Engineer: The target is a GmrSD restriction endonuclease C-terminal domain-containing protein from Thermococcus celericrescens, possibly just one domain of it.

Target sequence: MRGRNVNVLKRSGRQYLFILYLLMAQNGADDWAGHPITRVPYKDLARHHIFPKEFLNQNLVIDDPTDKEIAINNLGNITLIDKHMNSEIGDLPLHNEDAQRYSGEDRGYISKIGLSESTLEKHFIPLDPDLWKLENYEEFLRERMELIYSALKRTYPRITG

Starting binder, an 89-residue minibinder: MKKISKKVKKLLKEFFKELLKVHGLDDPEERKKIEKYIKKAKNSKDEEELANILIDLFDSTDDKDPSDKKLNELYLAIFYAVFKSKEEE

Folding the sequences together gives this model.
Amino acid sequence: MRGRNVNVLKRSGRQYLFILYLLMAQNGADDWAGHPITRVPYKDLARHHIFPKEFLNQNLVIDDPTDKEIAINNLGNITLIDKHMNSEIGDLPLHNEDAQRYSGEDRGYISKIGLSESTLEKHFIPLDPDLWKLENYEEFLRERMELIYSALKRTYPRITG
Amino acid sequence: MKKISKKVKKLLKEFFKELLKVHGLDDPEERKKIEKYIKKAKNSKDEEELANILIDLFDSTDDKDPSDKKLNELYLAIFYAVFKSKEEE
């Protein structure tokens, strides 16, 4: 996972999202609707863009469309949640400032839903709110990937890497 | 181009034993389905194809909480070994 720039929604990237699922399931990650993600089959979990897809399509400046798609669908931007909650979030940004600027909403979804630090940690979402801003998207991806990789190394130390 | 490593092949043998133990003893139809996936996995040409077959197998057999710790650990061990193999390219 170290710096792999892969679209995890394509066949060639499915394995990385599956690793994330197994780590999250092992740690009892919540689906943001009050249940563990293991309550439903893996295929029925929504592939949630942490920075919403349409928000990034409209506002992330990357010249090459292929590179933009890879950045949007990077593992660092994907988590697994309840499909109803995913629909409820829609295109609302996670940070209050971006919600106000781009959506006309008072709060971003982390605050609006009231996602706890424990919930965010089990999804490997960096706790620093500055990283939830569009301007810091690249750093958000890097930080989240490091959290995921560290968890993988910690959980299976006999699998050296 | 990502051929299946010796480490992954070794993990697969242990995985298939555990898979049949967990899912294959009680239901002839389930055992037959699982044996189809085992055959597909053994015939895989590269690690990407293998990974996709194992994810499909997981989707077809996991209706519940992953209560079998050994099987889930073997899933993670195989996928970590596949990841590390790609890292070496």

What is the site like?

Analyst: It is largely helical, with hydrophobic target residues such as F18, I19 and L22 and basic ones such as R11, R14 and K43. Binder helices 3 and 4 lie against it. All structures and binding effects here are computed, so they may be mistaken.

Engineer: The first trial changes E to Y at position 48 and L to I at position 76. They touch target S12 and L22, respectively. Would it bind less well than the starting design?

Analyst: Yes, less well, the prediction says. I76 reaches target L22, Y156 and I159, but Y48 only grazes the surface. Binder D56 loses its salt bridge to target R14, which may explain the drop.

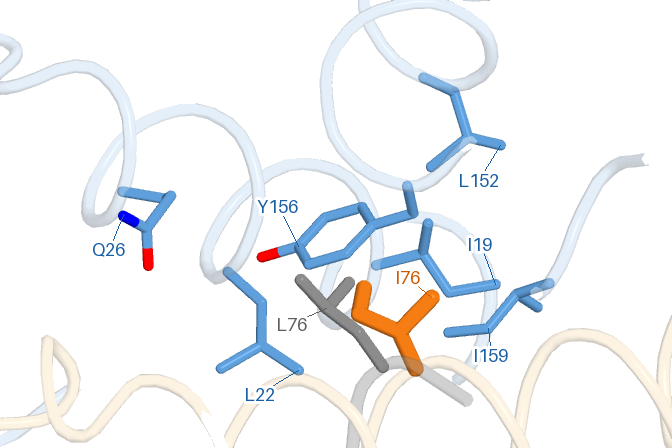
L to I at position 76 near target L22, Y156 and I159, with the old side chain gray, the new one orange and target residues blue. In every panel, a dashed line is a polar contact in that particular model; the description keeps to bonds found in a majority of the models.

Engineer: Take K to T at loop position 64 and E to Y at position 87, which brush target T38 and R2, respectively. Favourable or unfavourable?

Analyst: Unfavourable, as modelled. T64 makes no lasting contact, while Y87 rests on target M1. The contacts offer no clear cause.

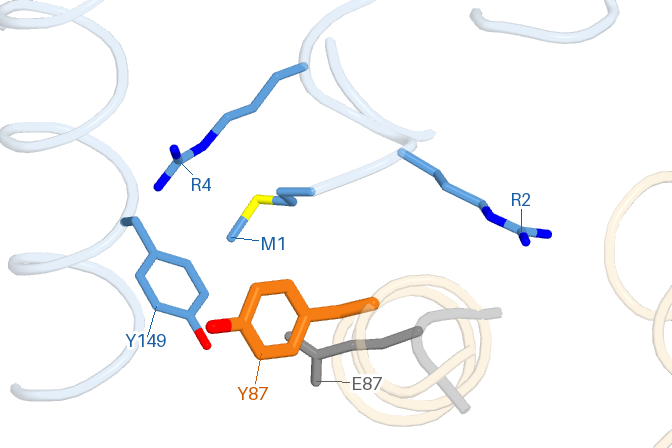
E to Y at position 87, with target M1, R2 and Y149.

Engineer: Consider I to W at position 55 and F to Y at position 79. I55 meets target R14 and F18; F79 meets Q15, F18 and I19. Does this outperform the incumbent, our best design so far?

Analyst: No, it is predicted to underperform badly. The binder shifts, both positions leave target F18, and the hydrogen bond and salt bridge to target R14 disappear. The larger side chains probably fit poorly.

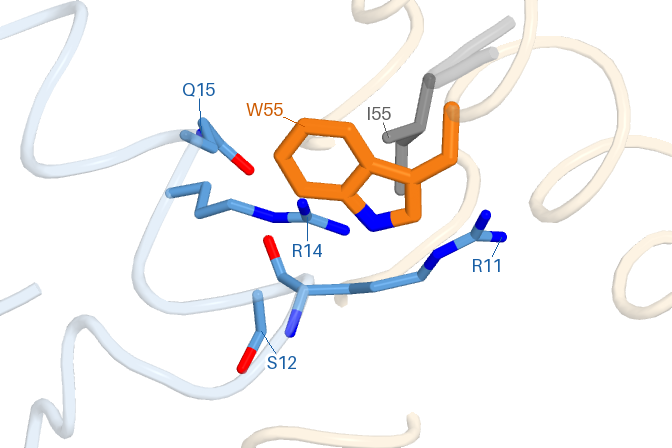
I to W at position 55 near target R11, R14 and Q15, with the old binder overlaid on the new pose.

Engineer: I only want improvements. Does F to Q at position 79 with F to K at position 83 qualify? F79 covers target Q15, F18 and I19; F83 covers M1, Y16 and Y149.

Analyst: It doesn't; predicted binding falls sharply, with no reliable placement of the binder. Polar replacements for both rings likely strip helix 4 of much of its hydrophobic grip.

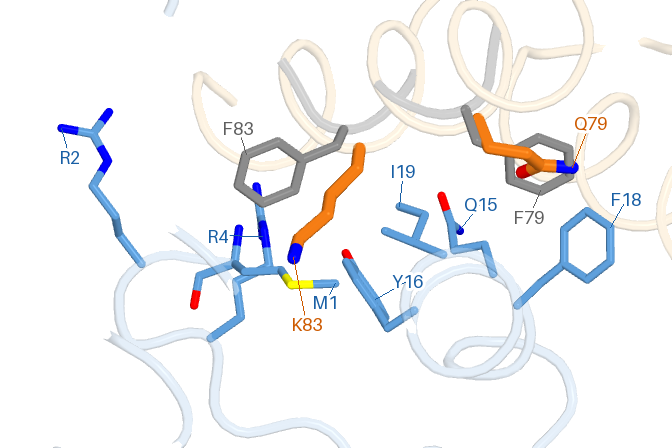
F to Q at position 79 and F to K at position 83, overlaid on the earlier pose near target Y16, F18 and I19.

Engineer: Would K to I at position 7 with F to L at position 58 be a gain or a loss? K7 has no regular target contact; F58 nestles among target F18, Y21 and Y42.

Analyst: A large predicted loss, and the binding position becomes uncertain. Leucine may fill that aromatic cluster poorly, though the helix 1 change could contribute.

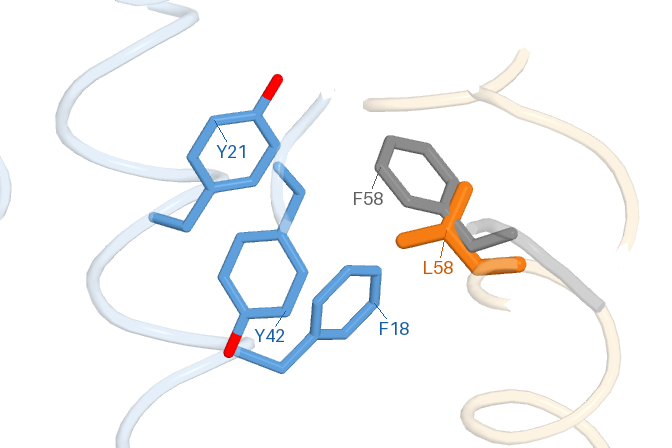
F to L at position 58, with target F18, Y21 and Y42.

Engineer: Now D to E at position 59, which touches target K43, and F to K at position 79, over target Q15, F18 and I19. Would binding be weaker?

Analyst: Yes, it is expected to be much weaker, with no dependable pose. Lysine's charge probably suits that hydrophobic patch badly, although E59 may share the blame.

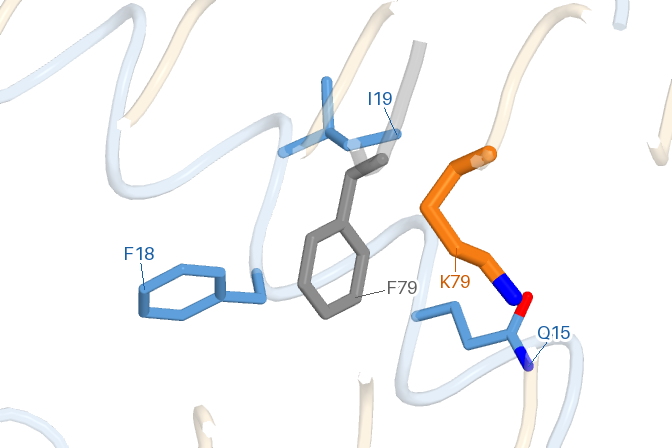
F to K at position 79, with target Q15, F18 and I19.

Engineer: This trial has N to D at position 52 and P to V at position 66. N52 touches target R11 and hydrogen-bonds to R14; P66 touches target T38. Is that favourable or unfavourable?

Analyst: Neither; the prediction looks neutral. D52 forms a salt bridge with target R11 and V66 meets target A25, but binder D56 loses its bridge to R14. The exchanges may cancel.

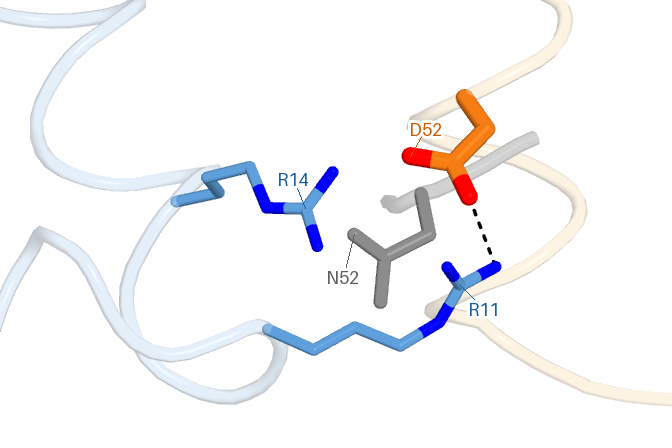
N to D at position 52, with target R11 and R14.

Engineer: Does D to G at position 59 with K to A at position 84 beat the incumbent? D59 lies against target K43; K84 has no stable contact.

Analyst: No, it underperforms in the prediction. Neither new residue holds the target, and binder E48 and F83 lose target S12 and M1, respectively. Glycine removes an acid beside a lysine and may also loosen helix 3.

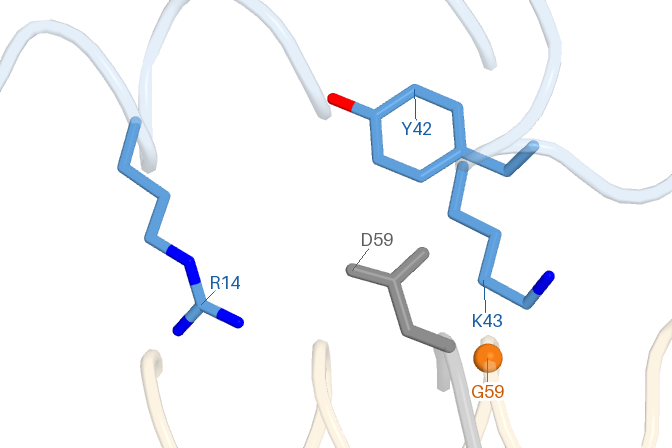
D to G at position 59, with target R14, Y42 and K43.

Engineer: Does K to F at position 64 with K to R at position 84 qualify as an improvement? K64 skims target T38, and K84 holds nothing consistently.

Analyst: It doesn't; computed binding drops steeply. Neither replacement engages the target, while binder P66 and Y75 pick up target Y21 and L22, respectively. These contacts leave the loss unexplained.

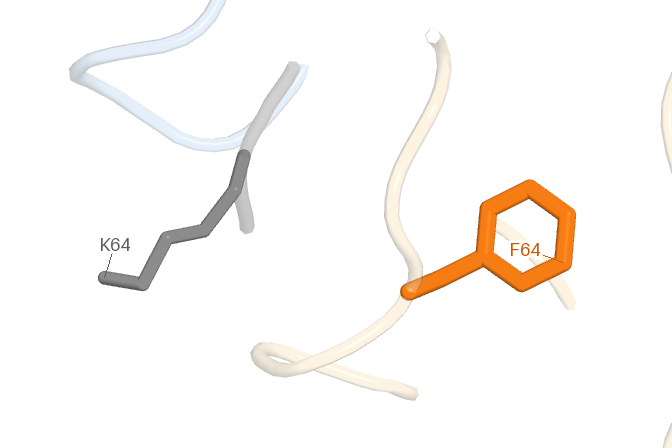
K to F at position 64, with the old binder overlaid on the new pose and no target residue near enough to draw.

Engineer: Take E to D at position 48, beside target S12, and F to L at position 83, against target M1, Y16 and Y149. Gain or loss?

Analyst: A predicted gain, and both changes enter the incumbent. D48 hydrogen-bonds to target Q15, while L83 keeps target M1 and Y16 and trades Y149 for I19. The shorter acid may be better placed, and leucine stays hydrophobic, but their contributions can't be separated.

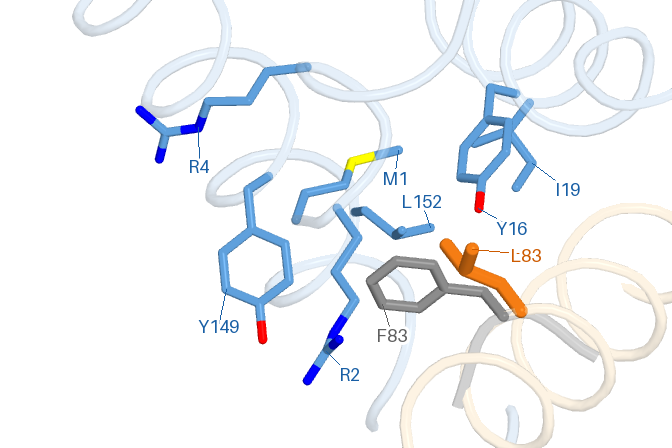
F to L at position 83, with target M1, Y16, I19 and Y149.

Engineer: Now I to W at position 55 and D to V at position 59. Here I55 touches target R14, F18 and Y42, and D59 hydrogen-bonds to target K43's backbone. Would this bind less well?

Analyst: Yes, far less well, as modelled. W55 keeps those neighbours, but V59 touches K43 without the hydrogen bond, and binder D48 loses its bond to target Q15. Both tryptophan trials fare badly, suggesting crowding, though neither isolates it.

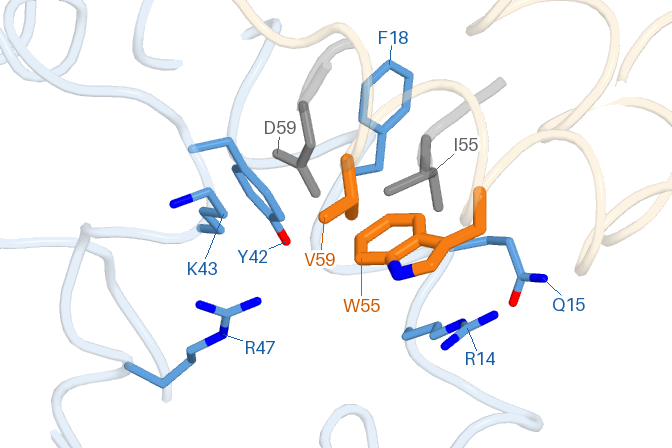
I to W at position 55 and D to V at position 59, with target R14, F18, Y42 and K43.

Engineer: How about F to Q at position 58, among target F18, Y21 and Y42, with Y to R at position 80, against target L152? Favourable or unfavourable?

Analyst: It is predicted to be unfavourable. R80 hydrogen-bonds to the backbone of target L152 and T155, but Q58 retains only F18. The lost ring contacts plausibly outweigh the new bonds.

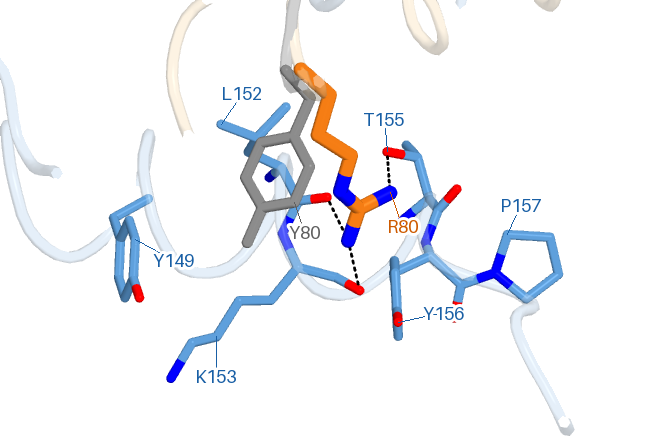
Y to R at position 80, with target L152, T155 and Y156.

Engineer: Consider S to I at loop position 67 and K to L at position 69 in helix 4. Neither has a persistent target contact. Does this outperform the incumbent?

Analyst: Yes, the prediction puts it ahead, so both changes are kept. I67 lightly brushes target L22, A25 and T38, L69 stays clear, and binder L83 loses target I19. A little extra hydrophobic cover might help, but the contacts hardly explain the gain.

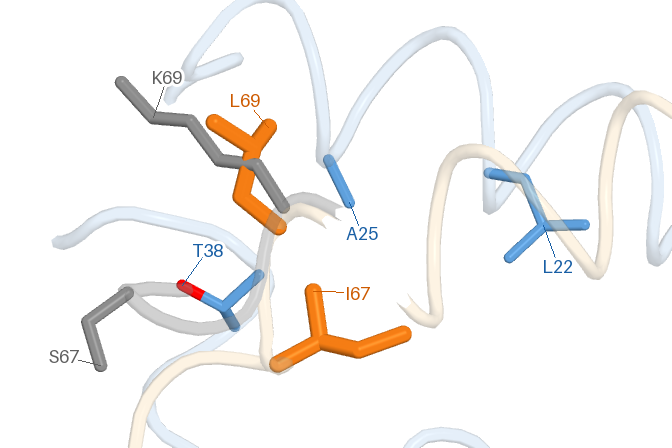
S to I at position 67 near target L22, A25 and T38, with the old binder overlaid on the new pose.

Engineer: Does D to E at position 63 with P to V at position 66 count as an improvement? In this loop, D63 has no lasting contact and P66 grazes target T38.

Analyst: It doesn't; expected binding goes far down. E63 just reaches target R39, and V66 makes no firm contact. The loop's shape may matter, but V66 also appeared in a neutral trial, so the cause is unclear.

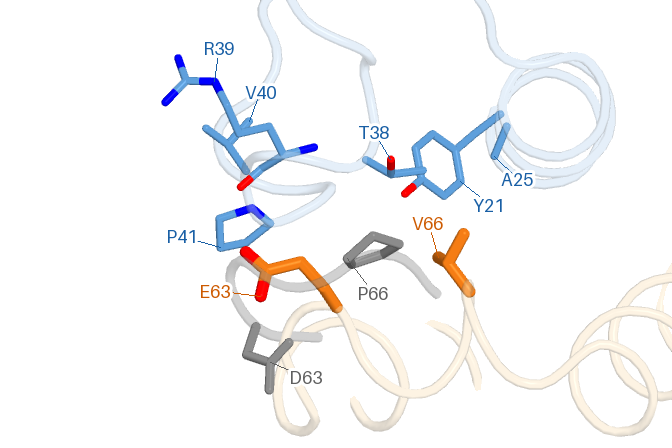
D to E at position 63 and P to V at position 66, with target A25, T38 and R39.

Engineer: Take F to Y at position 58, among target F18, Y21 and Y42, and E to N at position 73, faintly touching target Q26. Gain or loss?

Analyst: Neither, by the prediction, so the incumbent stays. Y58 keeps all three neighbours, adds target L22 and hydrogen-bonds to Y21; N73 meets target I159. Binder D62 loses target P41 and Y42, and Y75 loses F18, perhaps offsetting those additions.

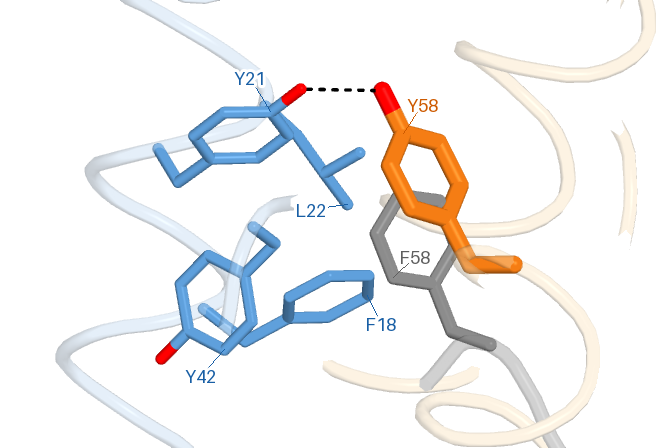
F to Y at position 58, with target F18, Y21, L22 and Y42.

Engineer: Which design is best overall?

Analyst: The one combining D48, I67, L69 and L83. It is predicted to bind far better than the start, with a confidently modelled interface.

Final sequence: MKKISKKVKKLLKEFFKELLKVHGLDDPEERKKIEKYIKKAKNSKDEDELANILIDLFDSTDDKDPIDLKLNELYLAIFYAVLKSKEEE

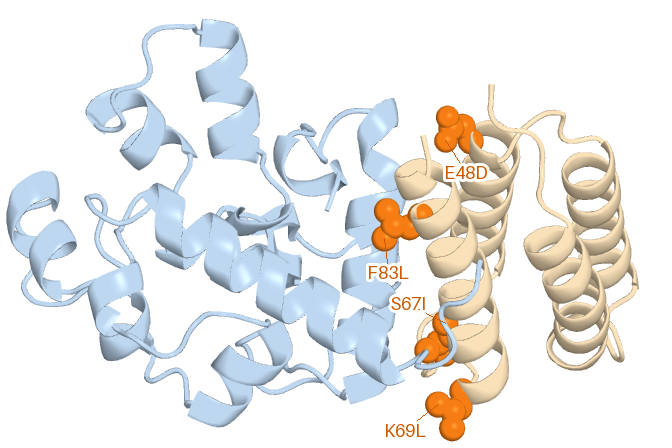
The final complex, with the target pale blue, the binder pale orange and side chains differing from the start as orange spheres.

Engineer: What does this target want from a binder?

Analyst: The predictions favor a hydrophobic core around target F18: binder I55, an aromatic ring at 58, Y75 and F79. Binder L76, Y80 and L83 extend it to target L22, L152 and Y16, respectively. At the edge they favor short polar side chains, with binder D48 bonding to target Q15, N52 and D56 to target R14, and D62 to target Y42's backbone. Hydrophobic residues at binder 67 and 69 help as a pair.

They argue against tryptophan at binder 55, losing the ring at 58, polar replacements for F79, and replacing D59 or K64. Since every change came paired, these preferences remain inferences.